# Side-chain swaps in a minibinder against FabZ

The target is the bacterial 3-hydroxyacyl-[acyl-carrier-protein] dehydratase FabZ.

Target sequence: MEQAEIQSLLPHRYPFLLVDRIKELDVDRRIVGIKNVTINEPFFQGHFPGRPVMPGVLIIEAMAQVGGVLAFKSTAPTGRPVVYLTGIDGAKFRKPVVPGDQLRFEVDLLKKRPPFWKMQAKAFVDNELVCEAEVTAMVTEEKT

Starting binder sequence: GDDFAEAIARAFERLFAKIDNREEKRALLELARHRLRQAKRHGDKKVARALREAIRKLERKLAQ

This is the structural model for those sequences.
Amino acid sequence: MEQAEIQSLLPHRYPFLLVDRIKELDVDRRIVGIKNVTINEPFFQGHFPGRPVMPGVLIIEAMAQVGGVLAFKSTAPTGRPVVYLTGIDGAKFRKPVVPGDQLRFEVDLLKKRPPFWKMQAKAFVDNELVCEAEVTAMVTEEKT
Amino acid sequence: GDDFAEAIARAFERLFAKIDNREEKRALLELARHRLRQAKRHGDKKVARALREAIRKLERKLAQ
């Protein structure tokens, strides 16, 4: 799944659209996405001078965006969907993420009860776990 | 419905409380501001109000 389709599903835009591609999608079960982390990311301003490190909260946001794609694809919407992050549990930041890294996000559905999705999210660089959290998302529809 | 707006705001507040690093707190605050703009664009007035209140509270805490 390439960027054009991702933008058709997610409302997020620069500088907070944090998913480059979807690599795998298994509806109602699991999704895999990636983000390339470059020296030109706007979130490196001030984080940290001379030592760019991706903020951990943005890794969680990226995992939630990947989970949002799974939730959209696992829903039969009749309107324009909107996704909100409603919960984060067990967040762990294990290794810093730096320019040149490719994040691989693996998000597994734990519990589905619309409009509520609970998911286990993990982020890897070179097959090493760098971040994990349990993410709860709420999918709603824009009223017309 | 109404519970969703408060749950969204509480998620930001809880994550802010778990972060020790000041620059990570600033990154979270920028994310919250982005979500406020999205809620306003989508006409989600209750979500926008809840986020605005949470942002104001978090800005005050960060100023300490």

All structures and outcomes here come from computation, not from measurement.

## Helix 2 and the following loop

Trial 1 makes the swap L31->Q in binder helix 2. The starting design, which serves as the baseline, has no reliable placement on the target, so L31 has no assignable contacts. For this variant, the predicted strength of binding shrinks. The placement stays uncertain, leaving the drop unexplained, and L31 is retained.

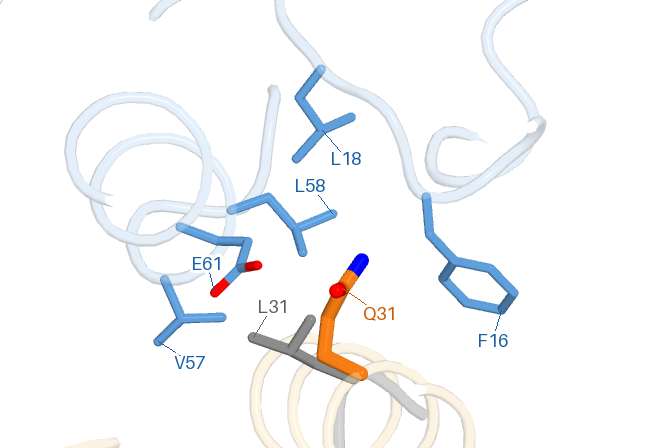
L31->Q near target F16, V57 and E61, with the old side chain gray, the new one orange and target residues blue. Here and below, any dashes link polar atoms that lie close in one sampled model; a bond that most other predictions lack is treated as absent in the text.

Trial 2 tests E24->L in the same helix, again with no known contacts beforehand. The modelled association seems to deteriorate, and E24 stays. No dependable structure emerges to show why.

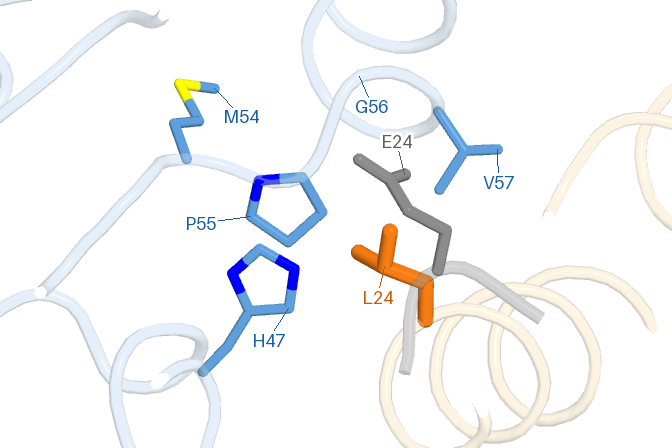
E24->L beside target P55, G56 and V57.

Trial 3 applies D44->H in the loop after helix 2, where the aspartate's partners are likewise undefined. Due to this swap, the computed interaction is reinforced, and the variant becomes the baseline. The binder now adopts a definite position. H44 rests against target V82, Y84 and K143, and hydrogen-bonds to Y84 and the E141 backbone. Its ring probably offers a mix of packing surface and hydrogen bonding that a small carboxylate cannot.

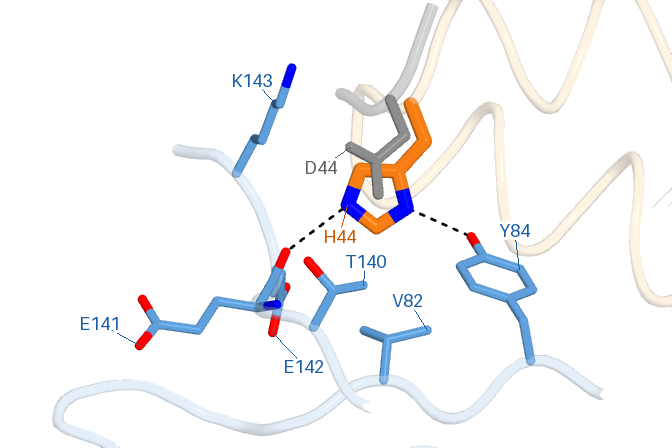
D44->H among target V82, Y84, E141 and K143.

Trial 4 introduces H34->M in helix 2, where the histidine touches target F16. The bottom line is predicted binding essentially unaffected, so H34 remains. Methionine keeps F16 and adds target H12, while binder F4 loses target P115. The gain and loss may offset each other.

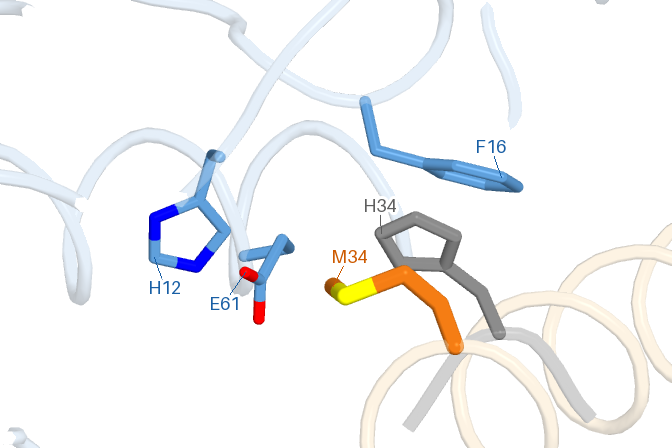
H34->M beside target H12 and F16.

Trial 5 pairs Q38->M with H42->S in helix 2. Both old residues touch target V82, and H42 also meets E142 and forms a backbone-to-backbone hydrogen bond with K143. For this variant, the expected strength of binding grows, and both swaps enter the baseline. M38 reaches target P11, H12, V82 and Y84, while S42 keeps E142 and the backbone bond. Binder E24 gains target V57 and binder H34 gains target H12, although binder I8 leaves target T86. Broader nonpolar packing by methionine is a plausible cause, but neither swap is tested alone.

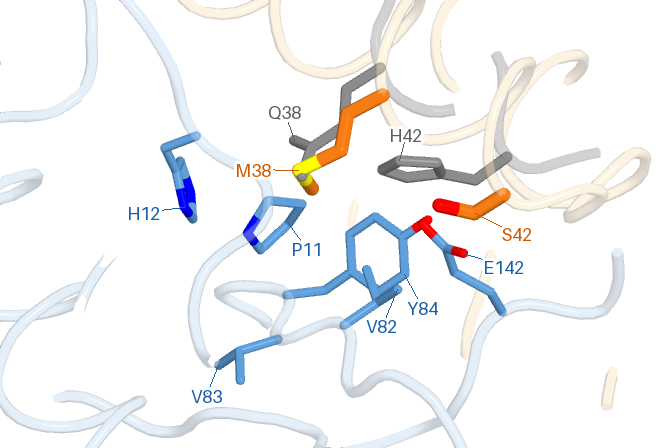
Q38->M and H42->S with target P11, H12, V82, Y84 and E142.

Trial 6 combines H34->Q with H44->D. H34 lies against target H12 and F16, and H44 occupies the site around target Y84. With these swaps, the modelled association seems to deteriorate sharply, and both are discarded. The binder no longer has a reliable placement. Undoing trial 3 likely matters, though Q34 may contribute.

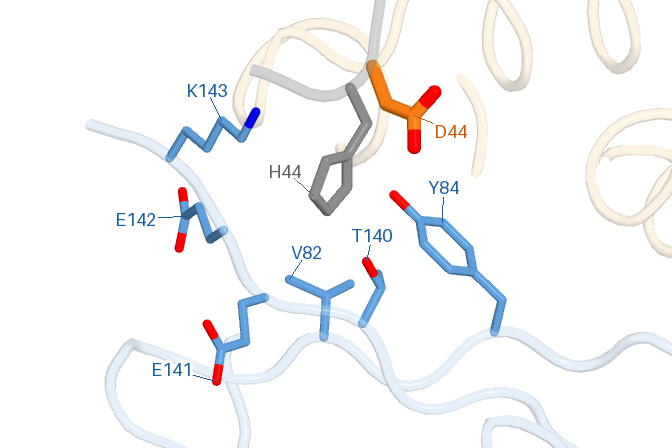
H44->D near target V82, Y84 and E141.

## Helix 1 and the connecting loops

Trial 7 joins F4->L in helix 1 to H34->M. F4 contacts target P115, F116 and M138, while H34 contacts target H12 and F16. Due to the pair, the predicted interaction is undermined, and the baseline stands. L4 misses P115, M34 misses H12, and binder R35 and M38 lose target Y84. Since H34->M is neutral on an earlier baseline, the missing aromatic ring is the likelier cause, though this is not certain.

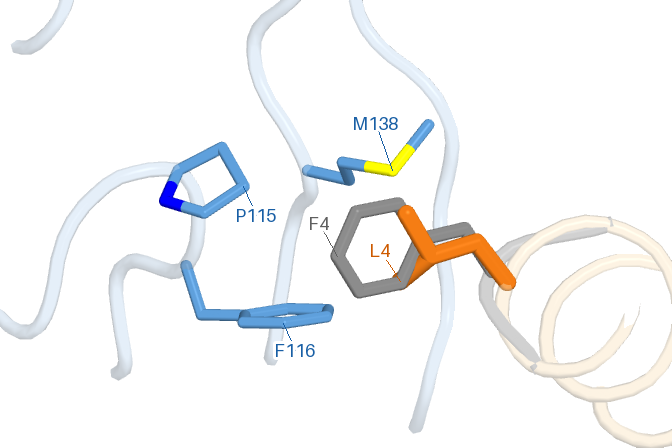
F4->L beside target P115, F116 and M138.

Trial 8 alters both loops through N21->R and H44->N. N21 touches target F48, and H44 hydrogen-bonds to target Y84 and E141. The bottom line is much poorer predicted binding, so neither swap is kept. The complex becomes too uncertain to assign contacts. Asparagine may lack the reach and flat surface of histidine, but the arginine's effect is not separated here.

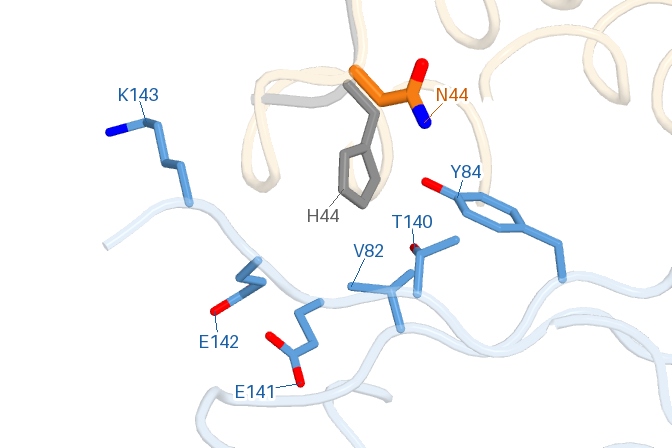
H44->N near target Y84, E141 and K143.

Trial 9 makes A11->S in helix 1, N21->V in the first loop and V47->L in helix 3. The old residues touch target T86, F48 and Y84, respectively. For this variant, the computed strength of binding shrinks, and it is set aside. V21 and L47 keep those partners, but S11 only grazes target L85, T86 and G87. Among other shifts, binder A7 loses T86 and binder D2 gains a salt bridge to target K143. A hydroxyl may suit the close packing at position 11 less well than a methyl, although any of the swaps could be responsible.

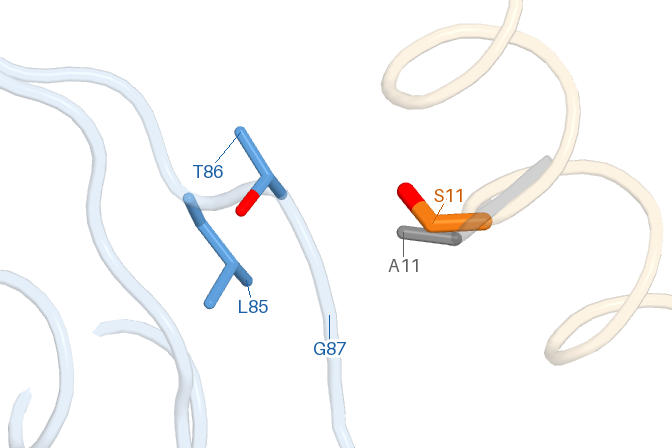
A11->S alongside target L85, T86 and G87.

## Along the face of helix 2

Trial 10 combines N21->R, M38->L and A39->I. N21 meets target F48, M38 spans target P11, H12, V82 and Y84, and A39 sits against Y84. With these swaps, the modelled association seems to deteriorate, and none is adopted. R21 and I39 retain their partners, whereas L38 gives up V82 and Y84. Leucine's shorter reach or crowding by isoleucine could explain the drop. A defined complex survives with R21, which points toward H44->N as the main problem in trial 8.

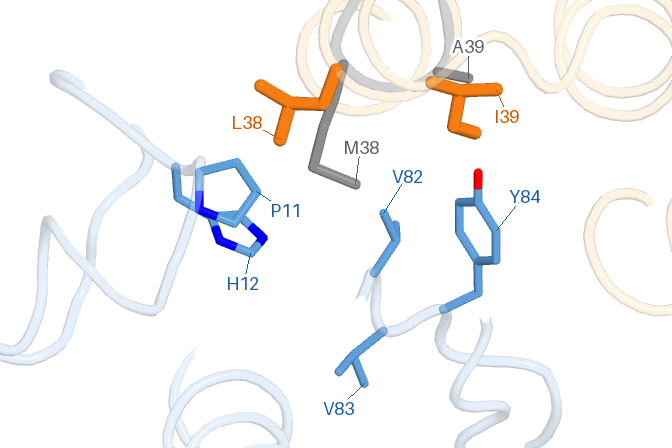
M38->L and A39->I with target P11, H12, V82 and Y84.

Trial 11 introduces F12->Y, R35->Q and K40->E. Binder F12 in helix 1 and K40 in helix 2 have no consistent target partners, while R35 forms a salt bridge with target E61 and touches Y84. Due to these swaps, the predicted interaction is reinforced, and all three join the baseline. Y12 and E40 still make no lasting contact, Q35 merely brushes target H12, E61, V83 and Y84, and binder M38 loses Y84. The contacts do not explain the gain.

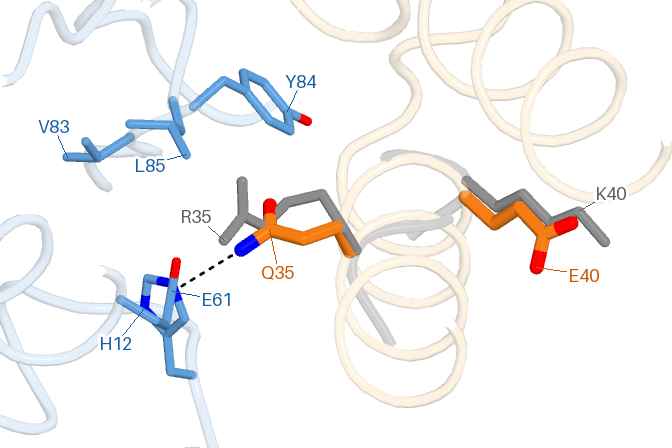
R35->Q and K40->E with target H12, E61 and Y84.

Trial 12 reverses two charges with E23->K and E30->R, where the glutamates touch target F48 and F16, respectively. The bottom line is poorer expected binding, so the glutamates stay. Both contacts persist, and K23 adds target H47. Lost packing is therefore no explanation, and the added positive charge may be unfavorable.

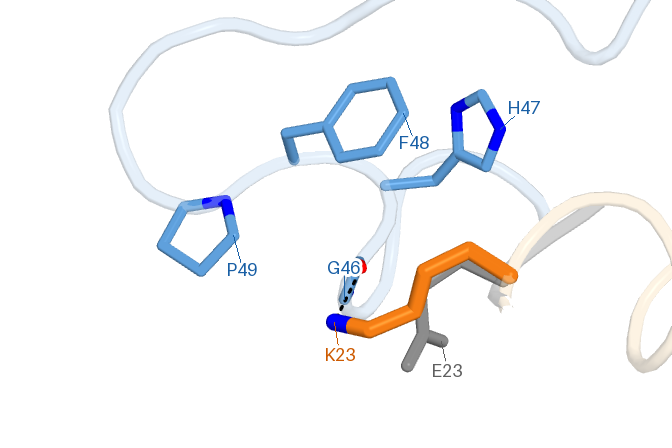
E23->K beside target G46, H47 and F48.

Trial 13 tests M38->R, where methionine now contacts target P11 and H12. For this variant, the predicted strength of binding shrinks, and M38 is retained. Arginine touches the same residues, while binder I19 loses target V57. A charged group probably fits less well than methionine beside the nonpolar proline ring.

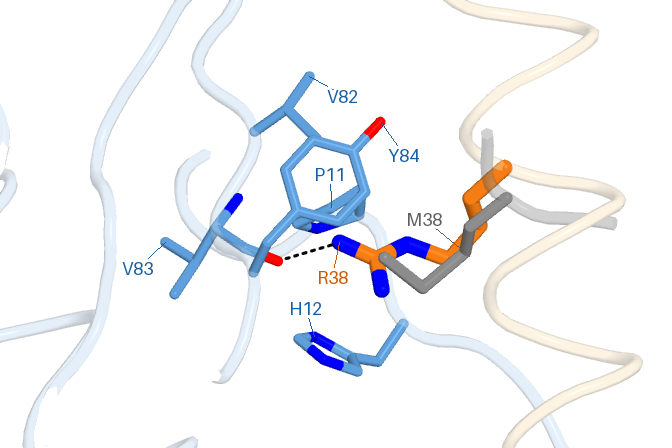
M38->R near target P11, H12 and V82.

Trial 14 makes E24->A, L28->V and L31->W. E24 lies against target P55 and V57 and hydrogen-bonds to the G56 and V57 backbone. L28 skims target V57, and L31 meets target F16 and E61. With these swaps, the modelled association seems to deteriorate greatly, and the baseline stands. A24 loses the hydrogen bonds, V28 settles against V57, and W31 trades F16 for target L85 and a hydrogen bond to E61. Carboxylates suit exposed backbone amides at the start of a helix, so removing E24 may be costly, as may the bulk of tryptophan.

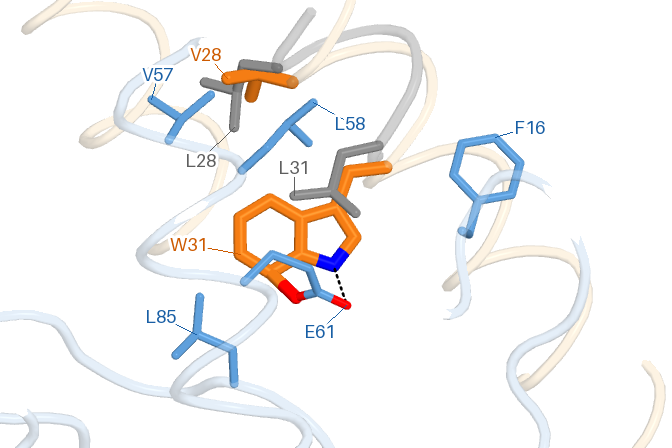
L28->V and L31->W among target F16, V57, E61 and L85.

Trial 15 applies A27->I, where alanine touches only target P55. Due to this swap, the computed interaction is strongly reinforced, and I27 enters the baseline. Isoleucine keeps P55 and reaches target H47 and L58. Elsewhere, binder A11 gains target L85, binder E23 gains target G46, and binder H34 hydrogen-bonds to the target R13 backbone. The larger hydrophobic side chain likely fills space that alanine leaves empty and seats the helix better.

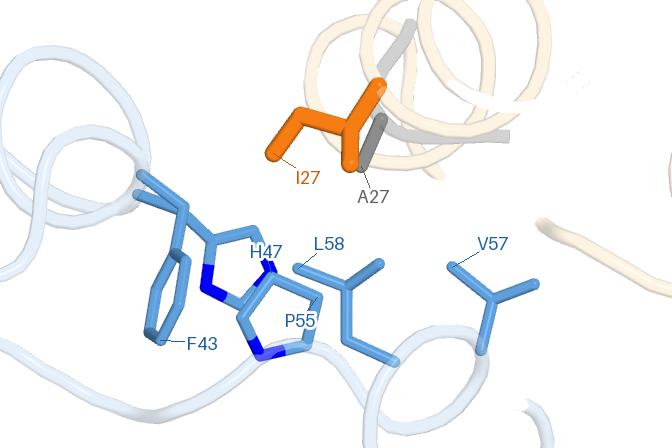
A27->I among target F43, H47, P55 and L58.

## Around the target strand bearing Y84

Trial 16 pairs R14->P in helix 1 with V47->F in helix 3. Binder R14 has no persistent target contact, and V47 touches target Y84. The bottom line is poorer predicted binding, and both swaps are dropped. P14 also lacks a steady partner, while F47 extends to target T86 and M138. New hydrogen bonds appear elsewhere, but binder L15 loses target I88. Proline may distort helix 1 enough to outweigh the added contacts, although the swaps cannot be judged separately.

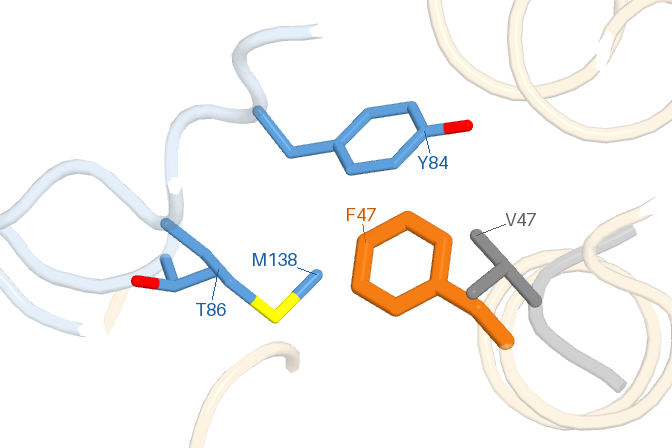
V47->F beside target Y84, T86 and M138.

Trial 17 combines A7->H in helix 1 with S42->W in helix 2. A7 touches target T86, while S42 meets target E142 and bonds through its backbone to K143. For this variant, the expected strength of binding shrinks, and the baseline is unchanged. Those contacts remain and W42 adds target P11 and V82, but binder A11 loses target L85. Extra bulk at either site may shift the binder against the strand.

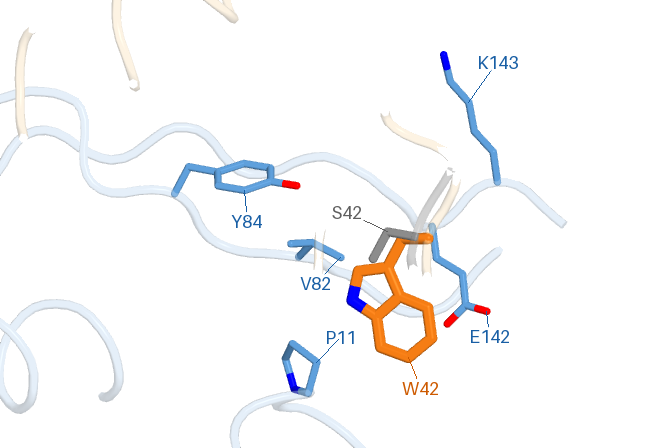
S42->W near target P11, V82, E142 and K143.

## The assembled interface

The best design is the baseline from trial 15, which is predicted to bind far better than the start and has a confidently modelled interface. It carries F12->Y, A27->I, R35->Q, Q38->M, K40->E, H42->S and D44->H.

Final binder sequence: GDDFAEAIARAYERLFAKIDNREEKRILLELARHQLRMAERSGHKKVARALREAIRKLERKLAQ

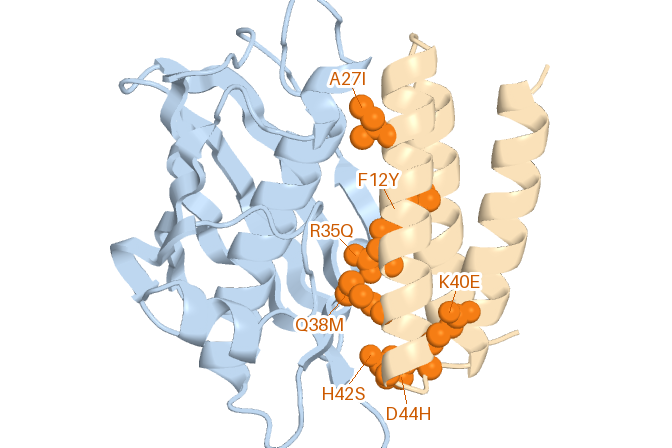
The final complex, with the target pale blue, the binder pale orange and side chains that differ from the start as orange spheres.

The predictions most clearly favor histidine at binder position 44, packing and hydrogen-bonding around target Y84, and a branched hydrophobic residue at 27, against target H47, P55 and L58. Along helix 2, they also favor glutamate at 24 for the target G56 and V57 backbone, leucine at 31 beside target F16, and methionine at 38 over target P11 and H12. Evidence from combined swaps, which is less direct, supports an aromatic ring at 4, small residues at 7, 11 and 42, and acidic residues at 23 and 30. A salt bridge from position 35 appears dispensable.

The predictions disfavor aspartate or asparagine at 44, arginine at 38, and positive charges together at 23 and 30. They also caution against proline within helix 1 and tryptophan at 31 or 42, even where the variant gains contacts.